Q: The target is the bacterial transcriptional regulatory protein CssR.

Target sequence: MDVFNRPDGVEDSKKTANPSESENNTILVAEDNKETSYFIKVVLEKSGYKVMISADGEDAIKRFMGNKDKIRLLILDVMMPGKNGKEVYDEIVKMSPDIKVIFVSGFTADIIHEEEICKEGQGYLKKPFLAKDLIGKVKEITGE

Starting minibinder: QPLDEEEVEEYLRMYLKYAREFREEFGDDEDLQRRLIRFFLRYAPGIESEEEIERYARAMLELL

The two are predicted to dock like this:
Amino acid sequence: MDVFNRPDGVEDSKKTANPSESENNTILVAEDNKETSYFIKVVLEKSGYKVMISADGEDAIKRFMGNKDKIRLLILDVMMPGKNGKEVYDEIVKMSPDIKVIFVSGFTADIIHEEEICKEGQGYLKKPFLAKDLIGKVKEITGE
Amino acid sequence: QPLDEEEVEEYLRMYLKYAREFREEFGDDEDLQRRLIRFFLRYAPGIESEEEIERYARAMLELL
Repeated sequence: MDVFNRPDGVEDSKKTANPSESENNTILVAEDNKETSYFIKVVLEKSGYKVMISADGEDAIKRFMGNKDKIRLLILDVMMPGKNGKEVYDEIVKMSPDIKVIFVSGFTADIIHEEEICKEGQGYLKKPFLAKDLIGKVKEITGE
Repeated sequence: QPLDEEEVEEYLRMYLKYAREFREEFGDDEDLQRRLIRFFLRYAPGIESEEEIERYARAMLELL
């Protein structure tokens, strides 16, 4: 009987209603501090994004290369072990010139100020930031 | 520039306000609240050691 075997349209429509946005709805977060990365992940997932976490710059590049069709936005800590956030972006933009980025940095531990790390069209957040500031910056940079 | 104790307390009050707003929007999971408070403290001006972070975090969690 069709009623017994019919897939749940609401459940399937969630899946099918988001295929294009789900495929291009992943944010790659490169942040070595686990408290910070967990906070970012929870906030962004609540807002409907998929989140990939990398703890260092080399891992971030590898994850991007393996998932470039899905990753819409980079959130990069400026100071990370290995390659710093600007070096990571410089490599990735060569492969994906349209990739969007938000740089994040600490207040007193970073040697780079906002104006020195952000070019026009790139986002910046100083840690600590509020959930609303993170979501607002993501929407600003992605054009949502 | 180091902050005196009054300036630190002002930041802690601001962070408590933000933590309460976050709880209203994202829920009151204790682990999440602890991580949020520690995120604020880790990057707060005038708080530089893990010992200070832990001390202030414990105090702030009691006030939530």

A: All structures and binding changes here are computed predictions, not experimental observations.

Q: The binder's Phe39, in helix 2, rests against target Thr36, Phe39, Lys127, Pro128 and Phe129. If we make F39G, do we lose affinity?

A: Yes, predicted affinity falls sharply, and no reliable bound structure emerges. Glycine probably leaves a cavity where the ring sat, and it also tends to destabilize helices.

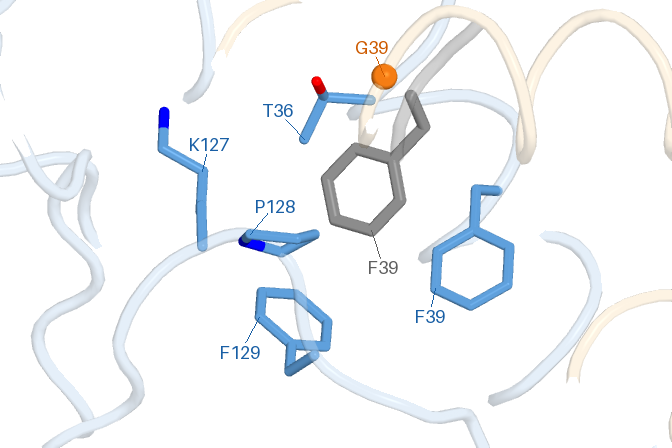
F39G laid onto the starting pose near target Thr36, Phe39 and Lys127 to Phe129, with the old side chain gray, the new residue orange and target residues blue. Here and below, any dashes link polar atoms that lie close in one sampled model; a bond that most other predictions lack is treated as absent in the text.

Q: Binder Leu36, also in helix 2, touches the target's Phe39. Does L36R tend to improve or spoil binding?

A: It is predicted to spoil it badly, leaving the binder's placement uncertain. A charged group is probably costly to bury on this hydrophobic patch.

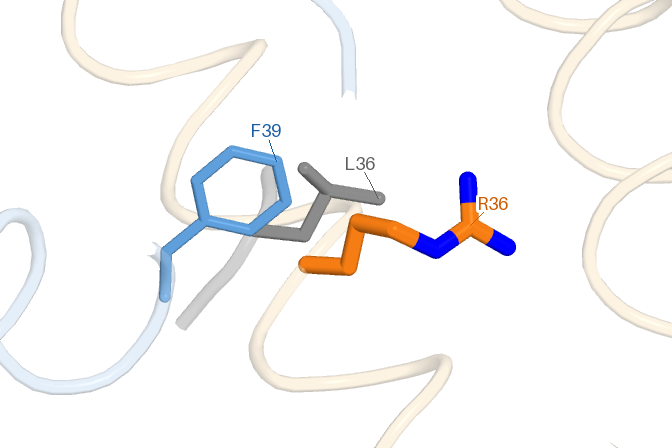
L36R beside target Phe39.

Q: In helix 2, binder Phe40 contacts target Pro128 and Leu130, while binder Tyr43 lies against target Gly106, Lys127 and Pro128 and hydrogen-bonds to that lysine. How would F40W/Y43M change the interaction?

A: It would weaken it greatly in the prediction, with no dependable complex. Tryptophan may crowd the target's loop, and methionine cannot replace the tyrosine hydroxyl, but this candidate cannot separate those effects.

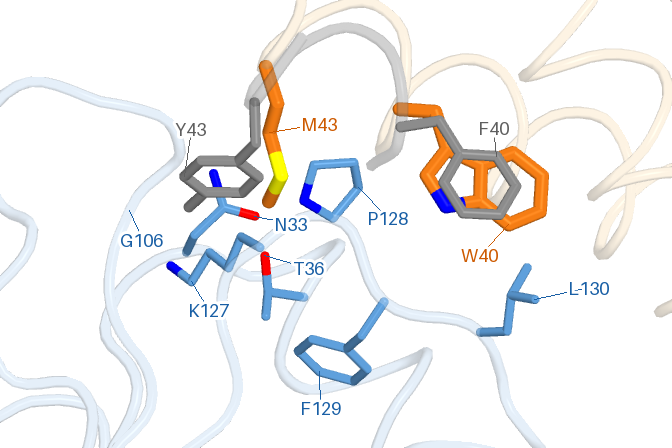
F40W/Y43M with target Gly106 and Lys127 to Leu130.

Q: If we make Y43M alone, replacing the ring that meets target Gly106, Lys127 and Pro128, do we lose affinity?

A: Yes, the computed loss is large, again without a convincing binding position. The starting design seems to depend on this tyrosine's packing or hydrogen bond. Since Y43M is so damaging by itself, the previous candidate says little about F40W.

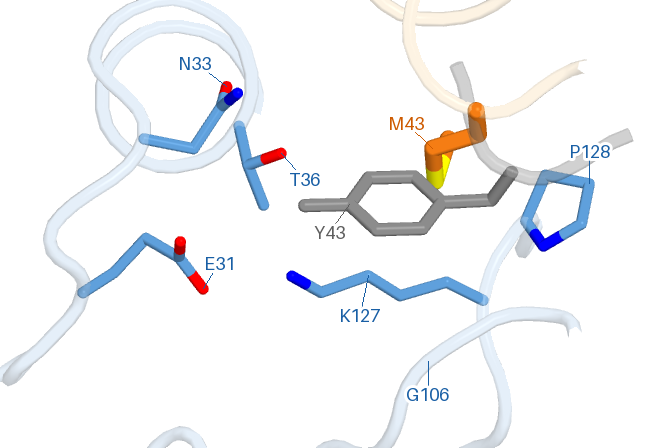
Y43M near target Thr36, Gly106, Lys127 and Pro128.

Q: Binder Phe26, in helix 1, sits against target Val43, Lys46 and Ala131, and binder Phe40 against target Pro128 and Leu130. Does F26W/F40E improve or spoil binding?

A: It spoils predicted binding severely, and the docking becomes unreliable. Glutamate brings charge to a nonpolar contact and tryptophan may be too bulky, so either could be responsible. The starting design remains the current lead.

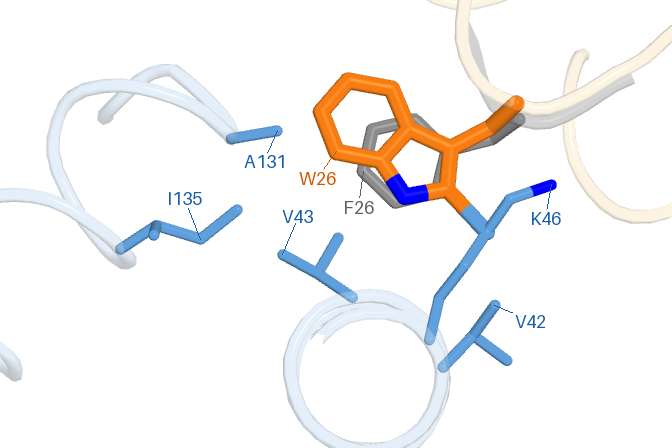
F26W with target Val42, Val43, Lys46, Ala131 and Ile135.

Q: Binder Glu25, in helix 1, has a backbone hydrogen bond with target Lys46, and binder Leu36 touches target Phe39. How would E25D/L36A change the interaction?

A: It would strengthen it, according to the prediction, so this becomes the current lead. Asp25 only grazes the target's Lys46, while Ala36 still meets the target's Phe39. Binder Phe40 gains contact with that ring and leaves target Pro128, binder Tyr43 hydrogen-bonds to target Thr36, and binder Phe22 loses target Val43 and Ala131. A smaller residue at 36 may let the interface settle differently, but neither mutation can take the credit alone.

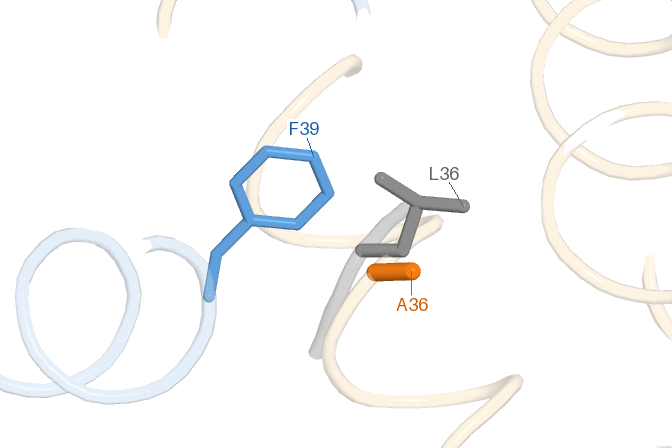
L36A beside target Phe39.

Q: The current lead's Ala36 contacts only target Phe39. If we make A36Y, do we lose affinity?

A: No, we gain predicted affinity, and Tyr36 is carried forward. It lies against target Phe39 and Ala131 and hydrogen-bonds to the backbone of Ala131. Binder Phe22 returns to target Val43 and Ala131. Binder Leu32 now touches target Phe39 as binder Phe22 and Phe40 leave it, and binder Tyr43 loses its bond to target Thr36. Tyrosine probably suits the site because its ring covers nonpolar surface while its hydroxyl reaches a backbone partner.

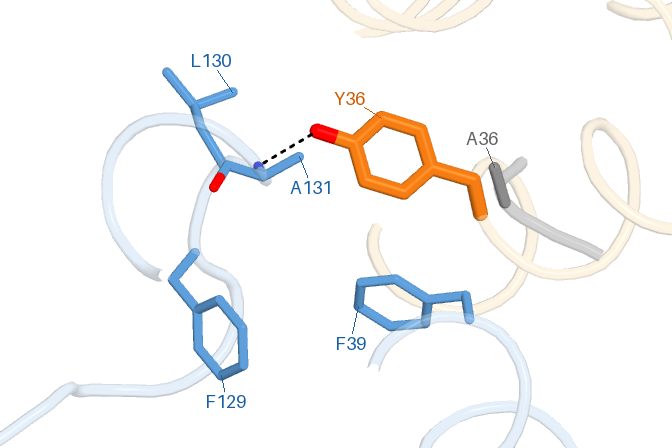
A36Y with target Phe39, Phe129, Leu130 and Ala131.

Q: Binder Arg35, in helix 2, lies along target Glu35 and Tyr38. Does R35F improve or spoil binding?

A: It improves predicted binding greatly, making E25D/R35F/L36Y the current lead. Phe35 keeps the same neighbors, binder Arg34 forms a salt bridge with target Glu35, and binder Tyr43 loses its hydrogen bond to target Lys127. A rigid ring probably fits against the target's Tyr38 better than a flexible arginine, while the adjacent arginine pairs with the acid.

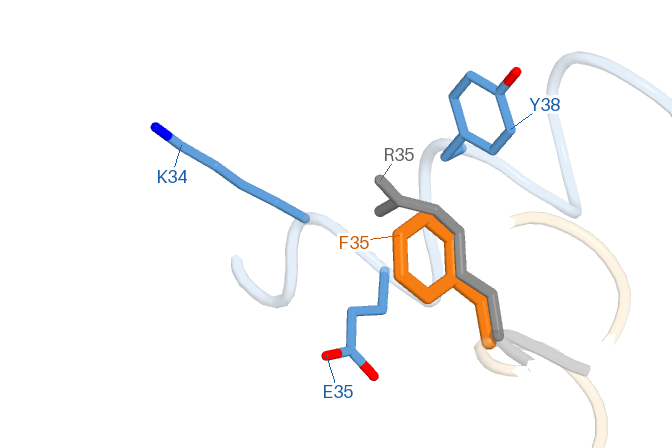
R35F with target Lys34, Glu35 and Tyr38.

Q: Binder Tyr18, in helix 1, leans on target Leu130. How would Y18D change the interaction?

A: It would weaken the modelled interaction, so Tyr18 stays. Aspartate still touches the leucine, but a short, charged side chain is likely a poor cover for it. The salt bridge from binder Arg34 to target Glu35 also disappears.

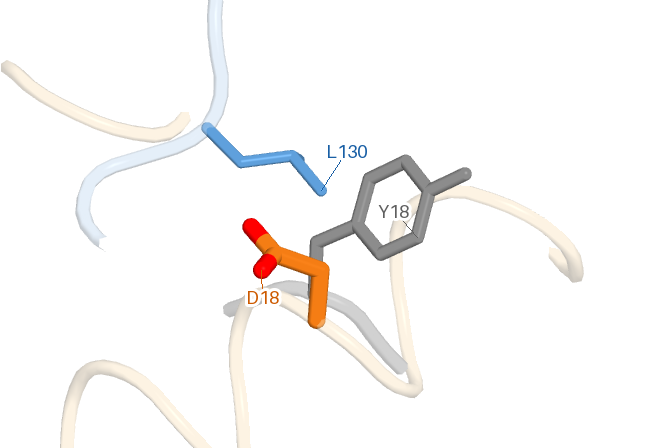
Y18D beside target Leu130.

Q: In the current lead, binder Tyr43 contacts target Gly106, Phe107, Lys127 and Pro128. If we make Y43M here, do we lose affinity?

A: No, predicted affinity is about the same, and the current lead stands. Met43 retains only target Lys127 and Pro128. Binder Arg42 gains a hydrogen bond to target Asn33, and binder Arg34 loses its salt bridge. The same mutation is very damaging in the starting design, so context matters. Perhaps the improved contacts elsewhere now hold the binder in place, and the tyrosine's bond to target Lys127 is already gone.

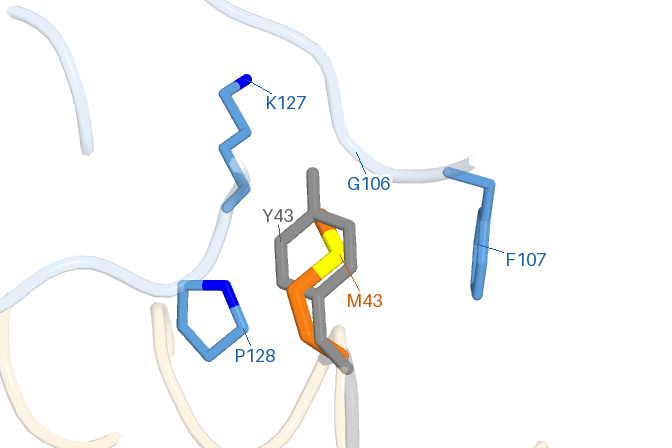
Y43M with target Gly106, Phe107, Lys127 and Pro128.

Q: Binder Phe39 still nestles among target Thr36, Phe39 and Lys127 to Phe129, next to binder Tyr43 and its loop contacts. Does F39G/Y43M improve or spoil binding?

A: It is predicted to spoil it heavily, with no trustworthy bound arrangement. Y43M alone is tolerated in this background, so the glycine is the likely cause, as in the starting design.

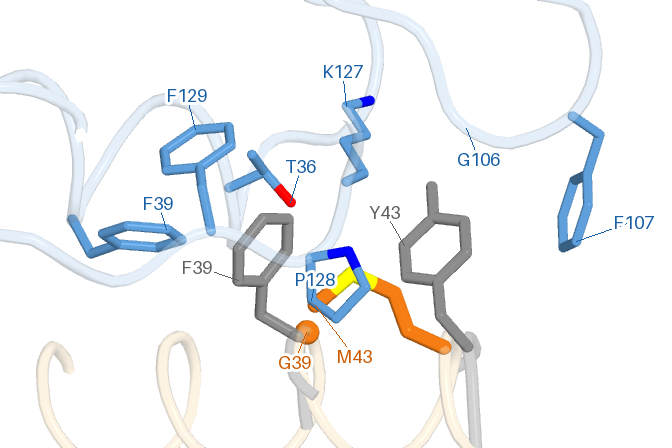
F39G/Y43M laid onto the current lead's pose, with target Thr36, Phe39, Gly106, Phe107 and Lys127 to Phe129.

Q: Binder Phe35 rests on target Glu35 and Tyr38. How would F35Y change the interaction?

A: It likely wouldn't change it, by the prediction, and Phe35 is retained. Tyrosine makes the same contacts, which suggests that the ring does the work and the hydroxyl adds little.

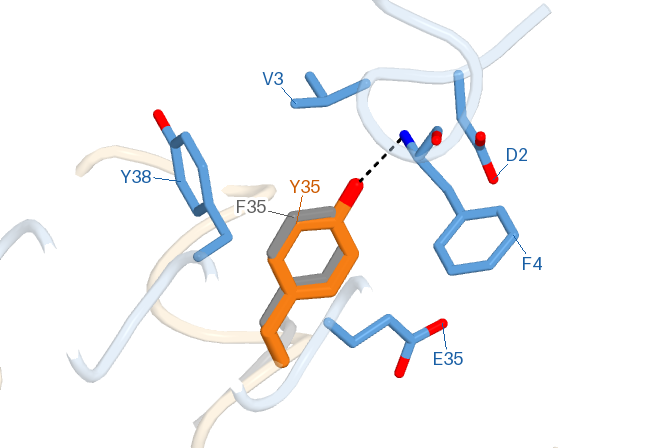
F35Y with target Asp2 to Phe4, Glu35 and Tyr38.

Q: Binder Phe22, in helix 1, fits against target Val43 and Ala131. If we make F22Y, do we lose affinity?

A: Yes, predicted affinity drops steeply. Tyr22 keeps the target's Ala131 but loses its Val43. Unlike position 35, this site seems too snug and nonpolar to accept a hydroxyl.

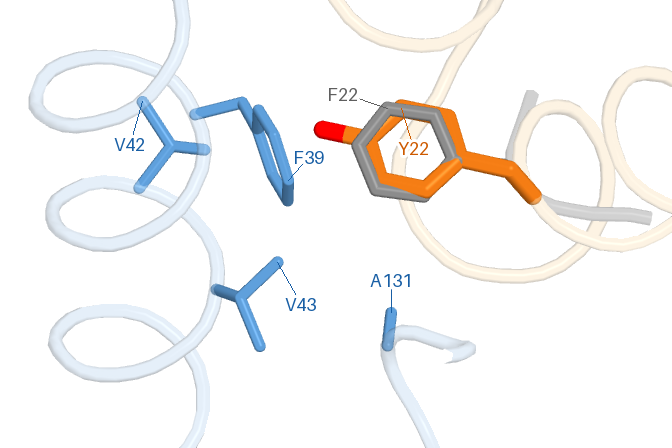
F22Y with target Phe39, Val42, Val43 and Ala131.

Q: Asp29, in a binder loop, just brushes target Tyr38, and binder Phe35 contacts target Glu35 and Tyr38. Does D29S/F35E improve or spoil binding?

A: It spoils computed binding by a wide margin. Ser29 has no lasting target contact, and binder Arg42 loses a hydrogen bond to target Thr36. The new glutamate keeps the ring's neighbors but puts negative charge close to the target's own Glu35. Repulsion and loss of the ring are plausible causes, though D29S may contribute.

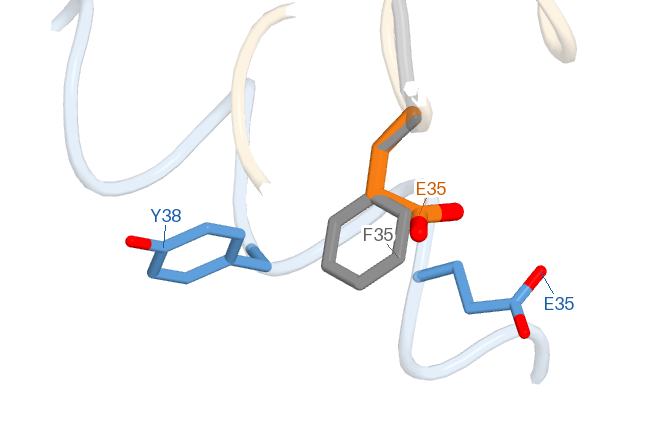
F35E with target Glu35 and Tyr38.

Q: Binder Arg38, in helix 2, lies against target Glu35 and forms a salt bridge with it. How would R38Y change the interaction?

A: It would weaken it greatly in the model. Tyr38 finds no stable contact with the target. Binder Arg34 loses its salt bridge and binder Arg42 its bond to target Thr36, although binder Tyr43 regains its bond to target Lys127. An aromatic ring apparently cannot replace the charge pairing here.

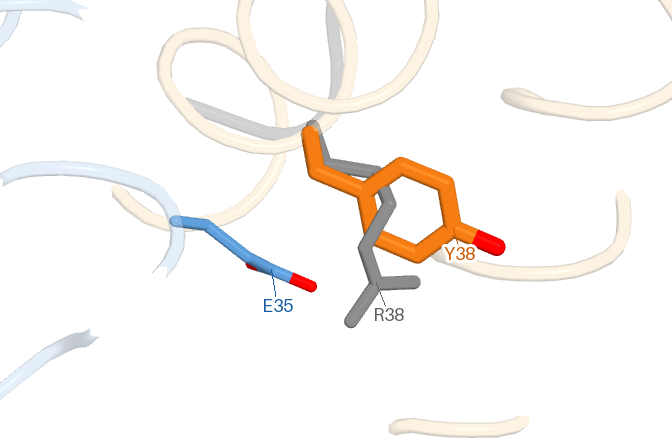
R38Y near target Glu35.

Q: Binder Phe22 touches target Val43 and Ala131, and binder Tyr43 touches target Gly106, Phe107, Lys127 and Pro128. If we make F22L/Y43M, do we lose affinity?

A: Yes, the expected loss is large, and the complex cannot be placed reliably. With Y43M tolerated alone, suspicion falls on F22L or the combination. Together with F22Y, this suggests that position 22 needs phenylalanine's shape as well as its nonpolar character.

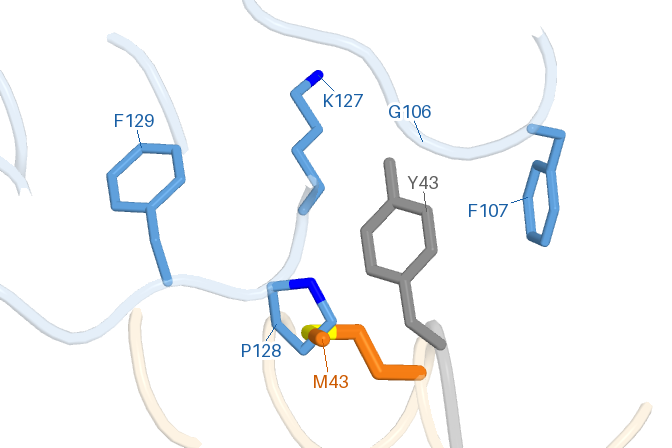
Y43M laid onto the current lead's pose, with target Gly106, Phe107 and Lys127 to Phe129.

Q: Returning to binder Phe39, among target Thr36, Phe39 and Lys127 to Phe129, does F39H improve or spoil binding?

A: It seems to do neither in the prediction, so the current lead is unchanged. Histidine loses target Thr36, keeps the other neighbors and hydrogen-bonds to the backbone of target Phe129. Binder Arg34 loses its salt bridge and binder Arg42 its bond to target Thr36. Unlike glycine, histidine still supplies a flat ring, and its new bond may offset the losses.

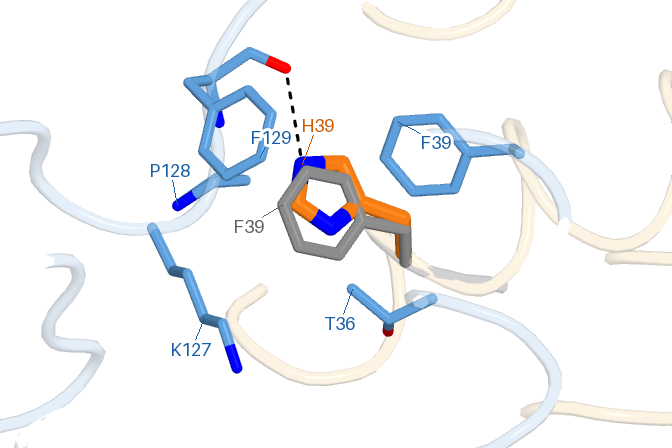
F39H with target Thr36, Phe39 and Lys127 to Phe129.

Q: Binder Tyr36 contacts target Phe39 and Ala131 and hydrogen-bonds to the latter's backbone. How would Y36I change the interaction?

A: It would sharply weaken the predicted interaction. Isoleucine reaches only the target's Phe39. Binder Leu32 leaves that ring, binder Phe40 leaves target Phe129, and binder Arg34 loses its salt bridge. In exchange, binder Phe22 meets target Phe39 and binder Tyr43 bonds to target Lys127. Losing the link to target Ala131 probably matters, but alanine is workable earlier without it, so isoleucine's branched shape may also fit poorly.

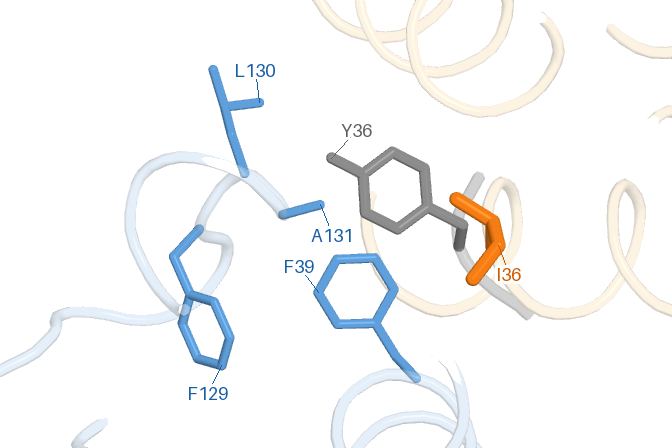
Y36I with target Phe39, Phe129, Leu130 and Ala131.

Q: Binder Asp25 only skims target Lys46. If we make D25E, restoring the original residue, do we lose affinity?

A: No, predicted affinity is essentially kept, and Asp25 stays. Glutamate makes equally marginal contact. This hints that L36A drives the earlier gain from E25D/L36A, though the background is now different.

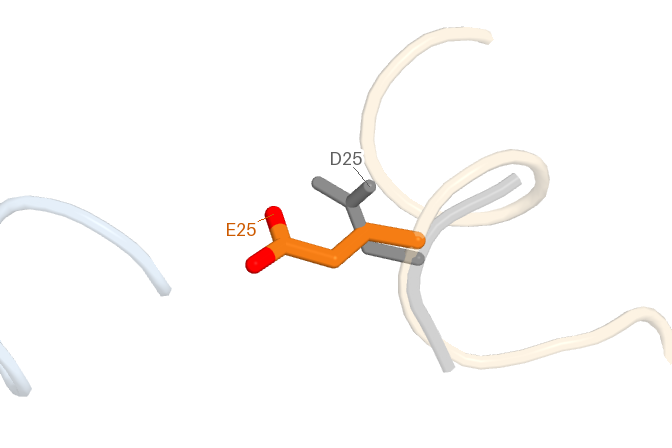
D25E, with no target residue close enough to be drawn.

Q: Which design comes out best overall?

A: The one carrying E25D/R35F/L36Y, which has a confidently modelled interface and is predicted to bind far better than the start.

Final sequence: QPLDEEEVEEYLRMYLKYAREFREDFGDDEDLQRFYIRFFLRYAPGIESEEEIERYARAMLELL

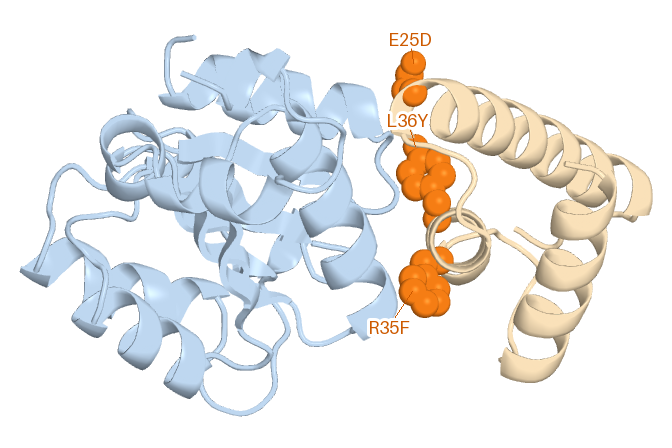
The whole final complex, with the target pale blue, the binder pale orange and side chains that differ from the start as orange spheres.

Q: What does this target want from a binder?

A: The predictions favor an aromatic face carried mainly by helix 2. Binder position 35 takes phenylalanine or tyrosine against target Tyr38. Position 36 does best with tyrosine, which spans target Phe39 and Ala131 and bonds to the backbone. Position 39 needs a ring, phenylalanine or histidine, between target Phe39 and the Lys127 to Phe129 loop. In helix 1, the favored residues are Phe22 against target Val43 and Ala131, and Tyr18 over target Leu130.

Beside this face, the predictions favor positive charge toward target Glu35, notably from binder Arg38, with Arg34 and Arg42 also forming salt bridges. Binder Phe26, Leu32 and Phe40 add nonpolar contacts, though their individual importance is unresolved. Position 25 accepts either acid, and position 43 accepts methionine only in the improved design.

The predictions argue against glycine at 39, arginine or isoleucine at 36, tyrosine at 22 or 38, and aspartate at 18. Leucine at 22 and glutamate at 35 or 40 also look unfavorable, though each appears only alongside another mutation.